# Fitting a helical minibinder to a DjlA-like domain

The target is a co-chaperone DjlA N-terminal domain-containing protein from Rhizobiales bacterium UBA3134, possibly just one domain of it. Its binding site combines a hydrophobic N-terminal helix with further helices bearing both nonpolar and charged side chains.

Target sequence: MGFDKTFSLLSRLIGGSSATFADDDPRTISTALLLRVAEADGVVAASENAVILNVIRRDFGLSARAANALALAGDKLAAETDDIALLVEQANRGLDAPGRLHLLDRLWQVTVVDDRVHEFEDNLVWRISDLLGVPVHERLAARQRAGKARQPR

The starting minibinder has two helices and 71 residues: DEEEREEKLKEMRKYAKEFMEKIKRLKNLFRAAMEDGDLDEEEVMRLIRLFRFVMSLFLIEFIEMIEELLQ

Here is the predicted structure of the unmutated complex.
């Protein structure tokens, strides 16, 4: 059984009739970036997967099954696109400035799972925020918001 | 009351059975792909990641359903 058949059967298992998300859909591109950041150090914990699914469910108003279908589509796009700058360019075409800042907040939320920010993921999100064209003061504010959400007062 | 508790337990068992069936289907699919497929290393690694992703989804859905029942 080839990879493509397995992927199709897996998609069917989670969705019944498949919800499809196009490669140029801003939701697919945003999800691809979230997955790239979560996998930056080569390890994705089960808690990170849960955070990613919850983020895309809430942001896009999707059922848990549709969110998993979107995650599979985002994984495919991330696997097909080696250059992260290309993904960010695609995101910039589909998002305005508020949308880009919103994506940055989500990227930071993924990095702070289990009350930790990994140095490699931190550097990657900074690079993405620069490519998105987010002003430096807004990048700093976004990182501080993620830190506050992680640490109760 | 006891009738309400018995109904909750019945629903919990139903959810657990449904969860176990999803996991069994996922396991059978993964086994078939690994046994019959001549997947390259990159495809195997990607499939393992996708398997973990779907497994995590099923687990989280199950836990959420149980927690809602116990509110």
């Amino acid at each position: 059984m080839g990879f493509d058949k397995t992927f199709s059967l897996l998609s069917r298992l989670i969705g019944g009739s498949s919800a499809t998300f196009a490669d140029d859909d801003p939701r697919t591109i945003s999800t691809a970036l979230l997955l790239r950041v979560a996998e930056a150090d080569g390890v994705v914990a089960a808690s990170e997967n849960a955070v990613i699914l919850n983020v895309i469910r809430r942001d896009f108003g999707l059922s848990a099954r549709a969110a998993n279908a979107l995650a599979l589509a985002g994984d495919k796009l991330a696997a097909e696109t080696d250059d992260i700058a290309l993904l960010v360019e695609q995101a910039n075409r589909g998002l305005d400035a508020p949308g880009r800042l919103h994506l940055l907040d989500r990227l930071w939320q993924v990095t702070v799972v289990d009350d930790r920010v990994h140095e490699f993921e931190d550097n990657l999100v900074w690079r993405i925020s620069d490519l998105l064209g987010v002003p430096v003061h807004e990048r700093l504010a976004a990182r501080q918001r993620a830190g506050k959400a992680r640490q109760p007062r | 009351d006891e009738e309400e508790r018995e109904e909750k337990l019945k629903e919990m068992r139903k959810y657990a059975k449904e969860f176990m069936e999803k996991i069994k289907r996922l396991k059978n699919l993964f086994r078939a792909a690994m046994e019959d497929g001549d997947l390259d290393e990159e495809e195997v690694m990607r499939l393992i990641r996708l398997f973990r992703f779907v497994m995590s989804l099923f687990l989280i859905e199950f836990i959420e359903m149980i927690e809602e029942l116990l509110q």

Every structure and binding effect here is a computational prediction, not a measurement. Each step applies script-chosen mutations to the current lead, the best design so far, and is judged against it. Mutations carry forward only when the lead changes.

## The second helix and its acidic neighbours

Q: What do the charge-preserving mutations R46K and R49K do?

A: They are predicted to diminish binding sharply. Binder Arg46 originally rests on target Phe3 and forms a salt bridge with Asp75, while binder Arg49 lies against target Glu39. The variant has no reliable placement, so charge alone seems insufficient.

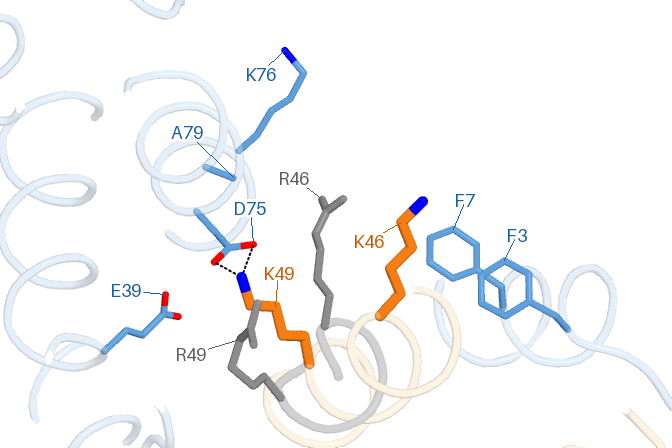
R46K and R49K near target Phe3, Glu39 and Asp75, with old side chains gray, new ones orange and target residues blue. In every panel, a dashed line is a polar contact in that particular model; a bond that most other predictions lack is treated as absent in the text.

Q: What about D36I, E43I, R49M and F58Y?

A: This variant comes out far behind in the prediction. The original residues meet target Met1 (faintly), Phe3, Glu39 and Leu13, respectively. With three charges removed, a hydroxyl added and no dependable complex, the cause stays open.

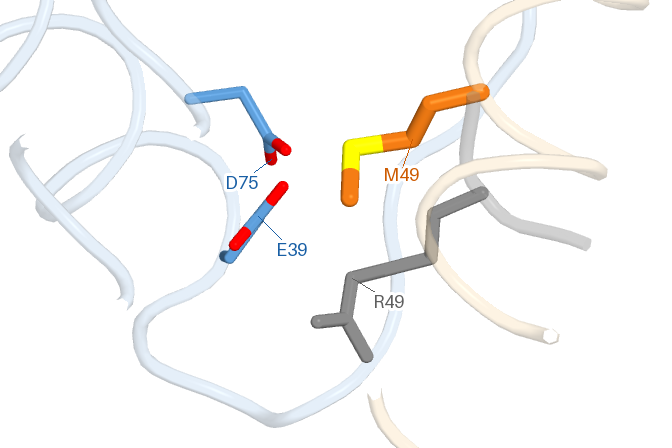
R49M laid onto the earlier pose, beside target Glu39 and Asp75.

## Both sides of the hydrophobic patch

Q: How do K22R, L39M, V54A and S56K fare?

A: They are predicted to boost binding, and this design becomes the current lead. Binder Arg22 hydrogen-bonds to the backbone of target Leu13 and Ile14, which lysine did not, although it still sits near the target's like-charged Arg65. The binder's Met39 and Ala54 keep their predecessors' contacts, Lys56 grazes target Asn49, and binder Arg46 switches its salt bridge to target Glu80. Arginine's extra hydrogen-bond donors may help, but no mutation is isolated.

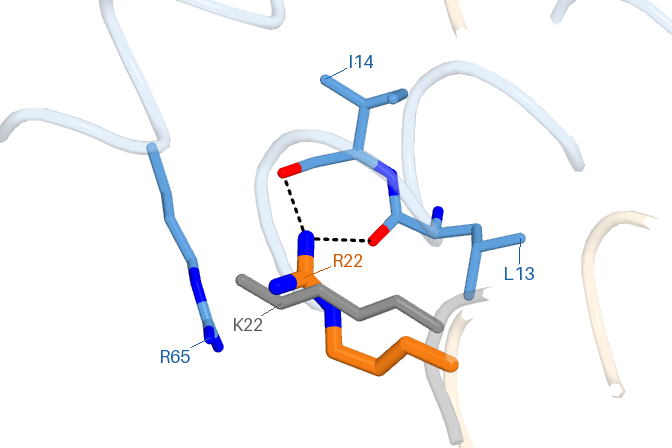
K22R near target Leu13, Ile14 and Arg65, with the old binder laid onto the new pose.

Q: What follows from F53L and L57V?

A: The design is predicted to bind far more weakly. In the lead, Phe53 covers target Leu35, Ala71, Leu72 and Asp75, and binder Leu57 meets target Leu53, Asn68 and Leu72. Smaller side chains may underfill this surface, though the variant's placement is too uncertain to tell.

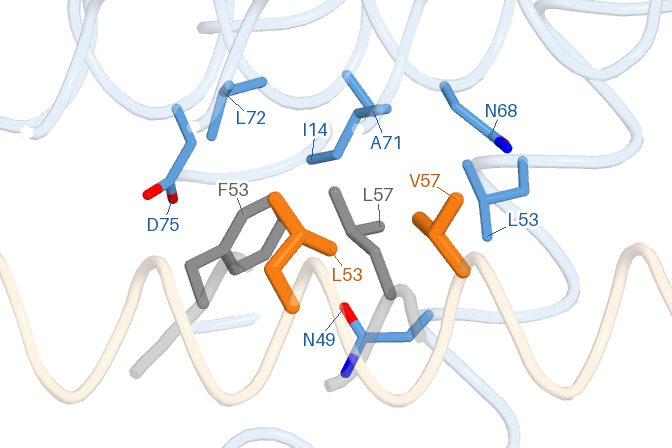
F53L and L57V among target Leu53, Asn68, Ala71 and Leu72.

Q: And R46K with I60L?

A: Predicted binding is about the same. Binder Lys46 keeps target Phe3 but loses Glu80, and binder Leu60 keeps target Asn49 but loses Leu53. A new hydrogen bond from binder Asp36 to the backbone of target Gly2 may compensate.

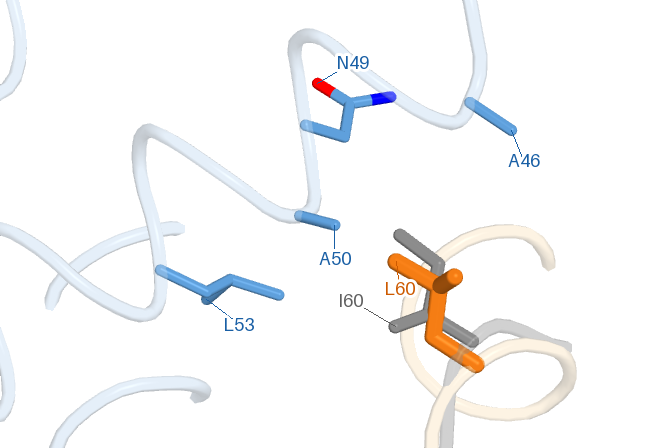
I60L beside target Asn49 and Leu53.

Q: What happens with R25E and L50R?

A: The pair is predicted to diminish binding greatly. Binder Arg25 had leaned on target Leu13, and binder Leu50 on target Phe7, Leu10 and Leu72. No convincing complex emerges, plausibly because burying a charge among nonpolar residues is costly.

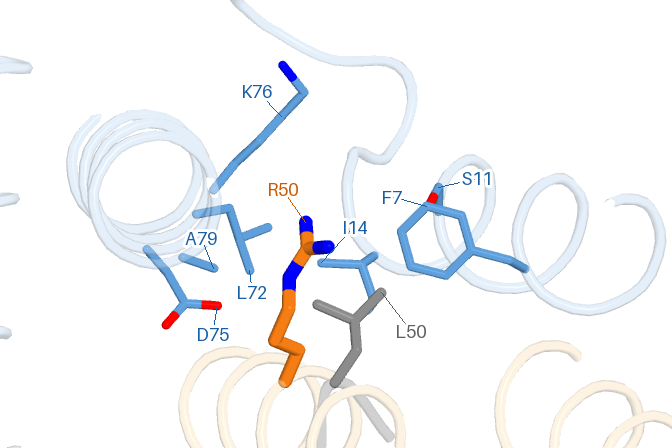
L50R near target Phe7, Leu72 and Asp75.

Q: Where do R22D and E43F leave the design?

A: It comes out far behind in the prediction, without a trustworthy placement. Aspartate's side chain cannot donate the hydrogen bonds that binder Arg22 gives the target backbone. Binder Glu43 only brushes target Phe3, but a bulky ring there could also matter.

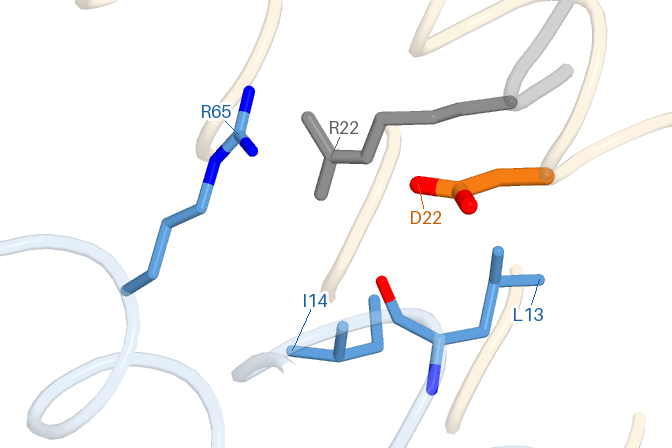
R22D laid onto the earlier pose, near target Leu13, Ile14 and Arg65.

Q: What is the effect of L29A, R46E, K56D and L57R?

A: They are predicted to diminish binding severely, leaving the complex unresolved. Binder Leu29 had nestled against target Met1, Leu9 and Leu10. Shrinking it, reversing two charges and putting arginine near target Leu53 and Leu72 could each contribute.

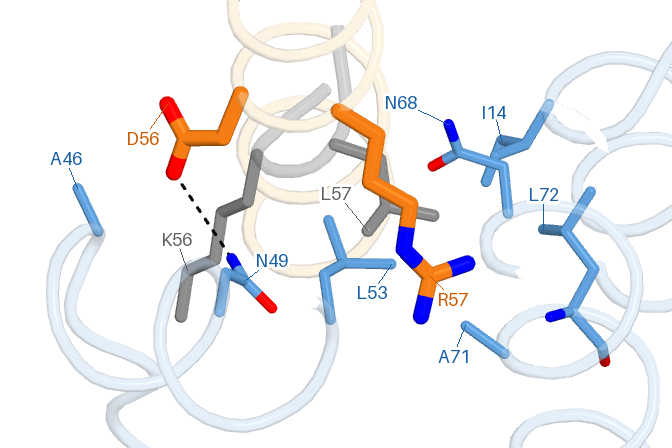
L57R and K56D near target Asn49, Leu53 and Leu72.

Q: How about R49N and L57K?

A: This variant is predicted to bind much more weakly. In the lead, Arg49 only skims target Asp75, whereas binder Leu57 sits against two target leucines. Lysine may suit that spot poorly, but there is no reliable structure to check.

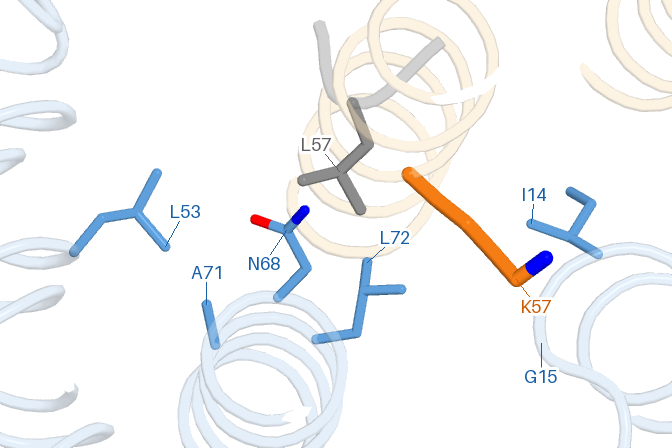
L57K among target Leu53, Asn68 and Leu72.

Q: What do A33Y and F53V change?

A: They put the design far behind in the prediction, with no settled binding position. Tyrosine may crowd target Met1 and Thr6, which binder Ala33 just reaches, while valine probably cannot span the surface under binder Phe53.

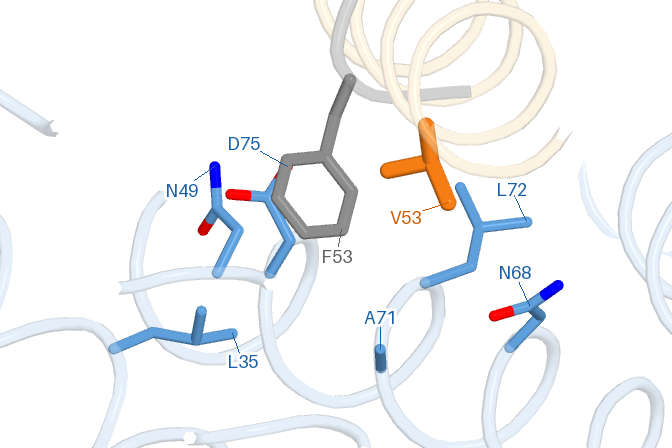
F53V laid onto the earlier pose, facing target Leu35, Ala71 and Leu72.

## Along the second helix and across to the first

Q: Does R46K with L59I make a difference?

A: Predicted binding is essentially unchanged. Binder Lys46 again keeps target Phe3 and loses Glu80, and binder position 59 makes no lasting contact either way. That salt bridge looks dispensable, which casts suspicion on R49K in the first step, albeit on a different lead.

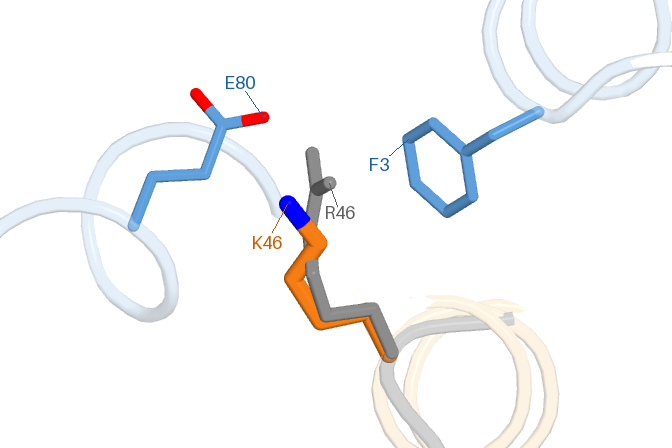
R46K beside target Phe3 and Glu80.

Q: What comes of L47I and E61M?

A: They are predicted to diminish binding steeply. Binder Leu47 had fitted against target Phe3 and Thr6, and binder Glu61 had formed a salt bridge with target Arg65. Altered branching or lost charge could be responsible, but the new contacts are uncertain.

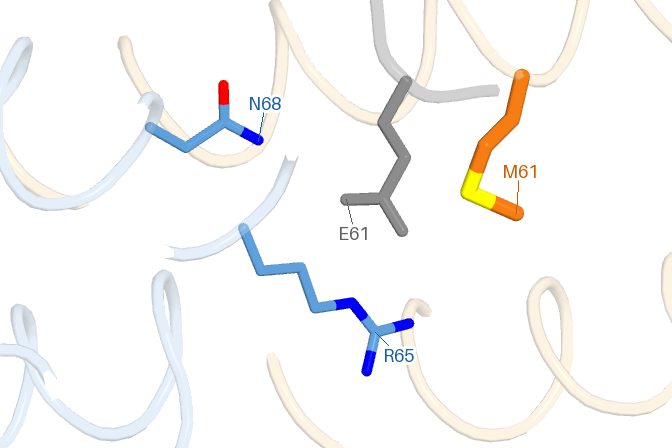
E61M laid onto the earlier pose, near target Arg65 and Asn68.

Q: How does R46H with F53I compare?

A: It comes out far behind in the prediction and cannot be placed reliably. Binder Arg46 had met target Phe3 and Glu80, and binder Phe53 the patch around target Leu72. Three different replacements for this ring now accompany large losses, suggesting it matters, though none is tested alone.

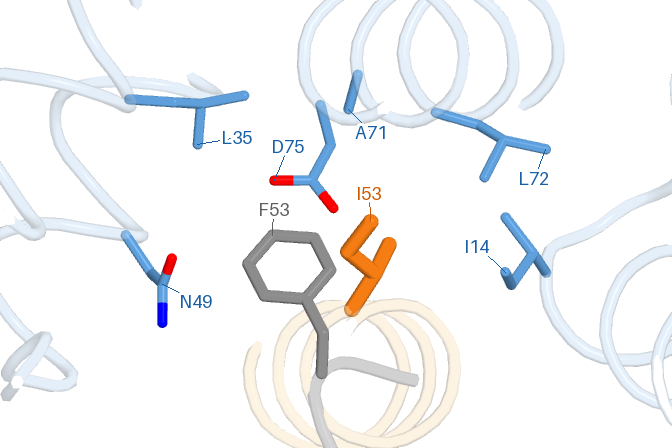
F53I facing target Leu35, Ala71, Leu72 and Asp75.

Q: And L29F with E61L?

A: The design is predicted to bind far more weakly, with no clear arrangement on the target. A ring may be too bulky beside target Leu9 and Leu10, and the salt bridge to target Arg65 is again impossible.

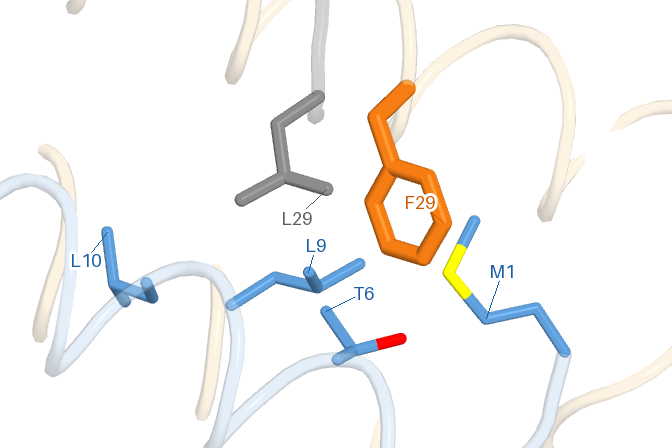
L29F laid onto the earlier pose, near target Met1, Thr6, Leu9 and Leu10.

## Around the target's N-terminal helix

Q: What do A16T and R46V do?

A: They are predicted to boost binding, and both enter the current lead. Binder position 16 stays off the interface, while Val46 keeps target Phe3 and trades Glu80 for Ala79. Binder Arg49 also gains salt bridges to target Glu39 and Asp75. A compact nonpolar residue may suit this corner and let the nearby arginine settle, though A16T could act indirectly.

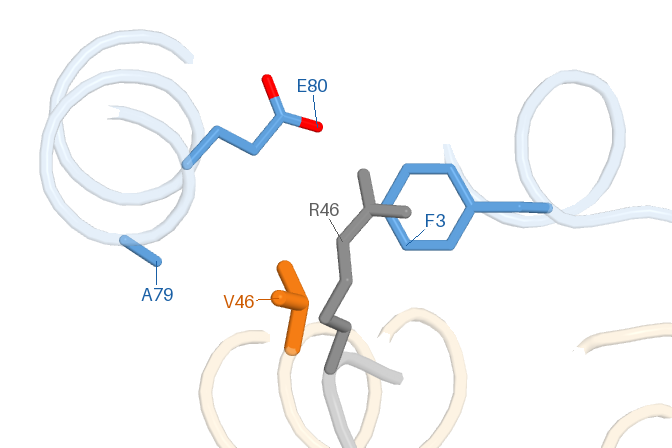
R46V beside target Phe3, Ala79 and Glu80.

Q: What about E18D and L47S?

A: This design comes out far behind in the prediction. Binder Leu47 had pressed against target Phe3 and Thr6, but serine scarcely reaches Phe3 and the binder shifts. Since binder position 18 has no stable contact before or after, lost hydrophobic packing is the likelier cause.

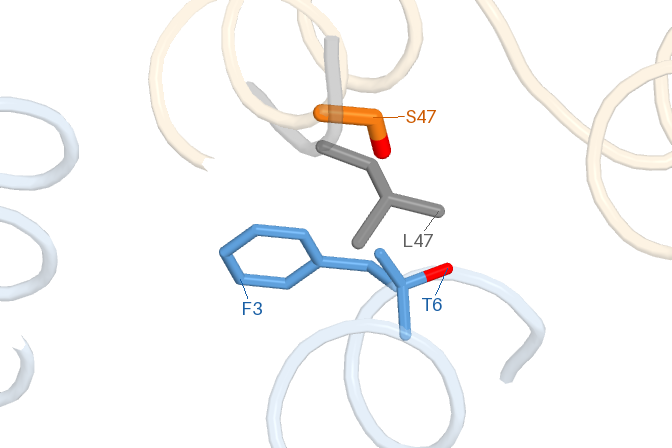
L47S beside target Phe3 and Thr6.

Q: How do L29I and F58L fare?

A: The variant is predicted to bind more tightly and becomes the current lead. Binder Ile29 keeps target Leu9 and exchanges Met1, Thr6 and Leu10 for Leu13. Binder Leu58 keeps target Ile14 but releases Leu13, and binder Glu64 regains a salt bridge to target Arg57. These contacts do not clearly explain the gain.

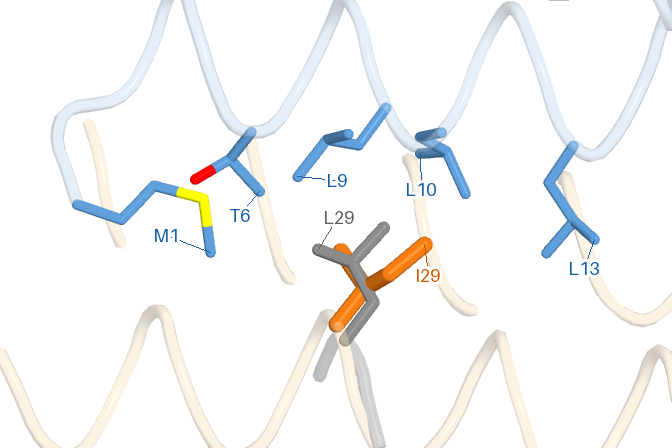
L29I along target Thr6, Leu9, Leu10 and Leu13.

Q: What happens with V46K and E64M?

A: They are predicted to diminish binding. Binder Lys46 holds target Phe3 but loses Ala79, and binder Met64 gives up the salt bridge to target Arg57. Either loss could account for the result.

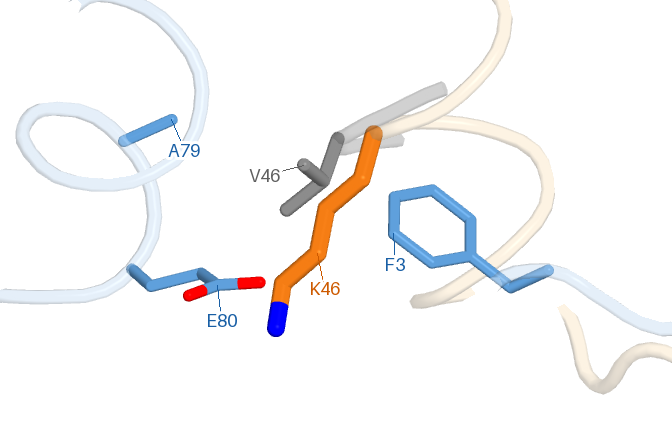
V46K near target Phe3, Ala79 and Glu80.

## The whole interface

The best design carries A16T, K22R, L29I, L39M, R46V, V54A, S56K and F58L, and comes out far ahead of the start in the prediction.

Final sequence: DEEEREEKLKEMRKYTKEFMERIKRLKNIFRAAMEDGDMDEEEVMVLIRLFRFAMKLLLIEFIEMIEELLQ

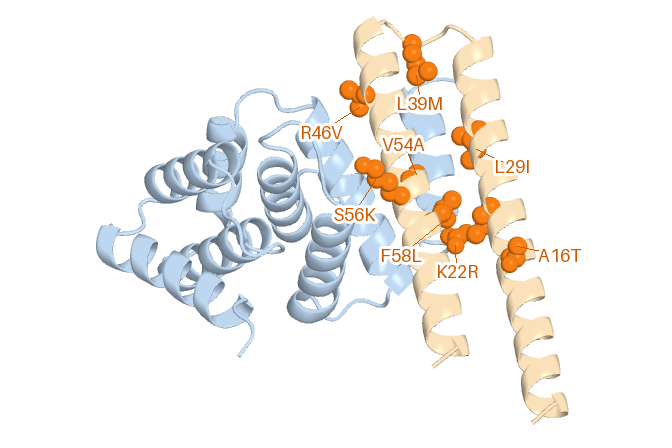
The final complex, with the target pale blue, the binder pale orange and side chains that differ from the start as orange spheres.

The predictions favor a hydrophobic face on the binder's second helix: leucines at 47, 50 and 57 and phenylalanine at 53, covering target Phe3, Phe7, Leu53 and Leu72. Modestly sized nonpolar residues at binder positions 29, 46, 54 and 58 complete the fit.

Around that core, they favor binder Arg22 against the target backbone, binder Arg49 between target Glu39 and Asp75, and binder Glu61 and Glu64 opposite target Arg65 and Arg57. They disfavor charged or polar residues in the core, a smaller residue at 53, bulky rings at 29 or 33, and removal of those charged partners. Because every step combines mutations, each preference remains an inference.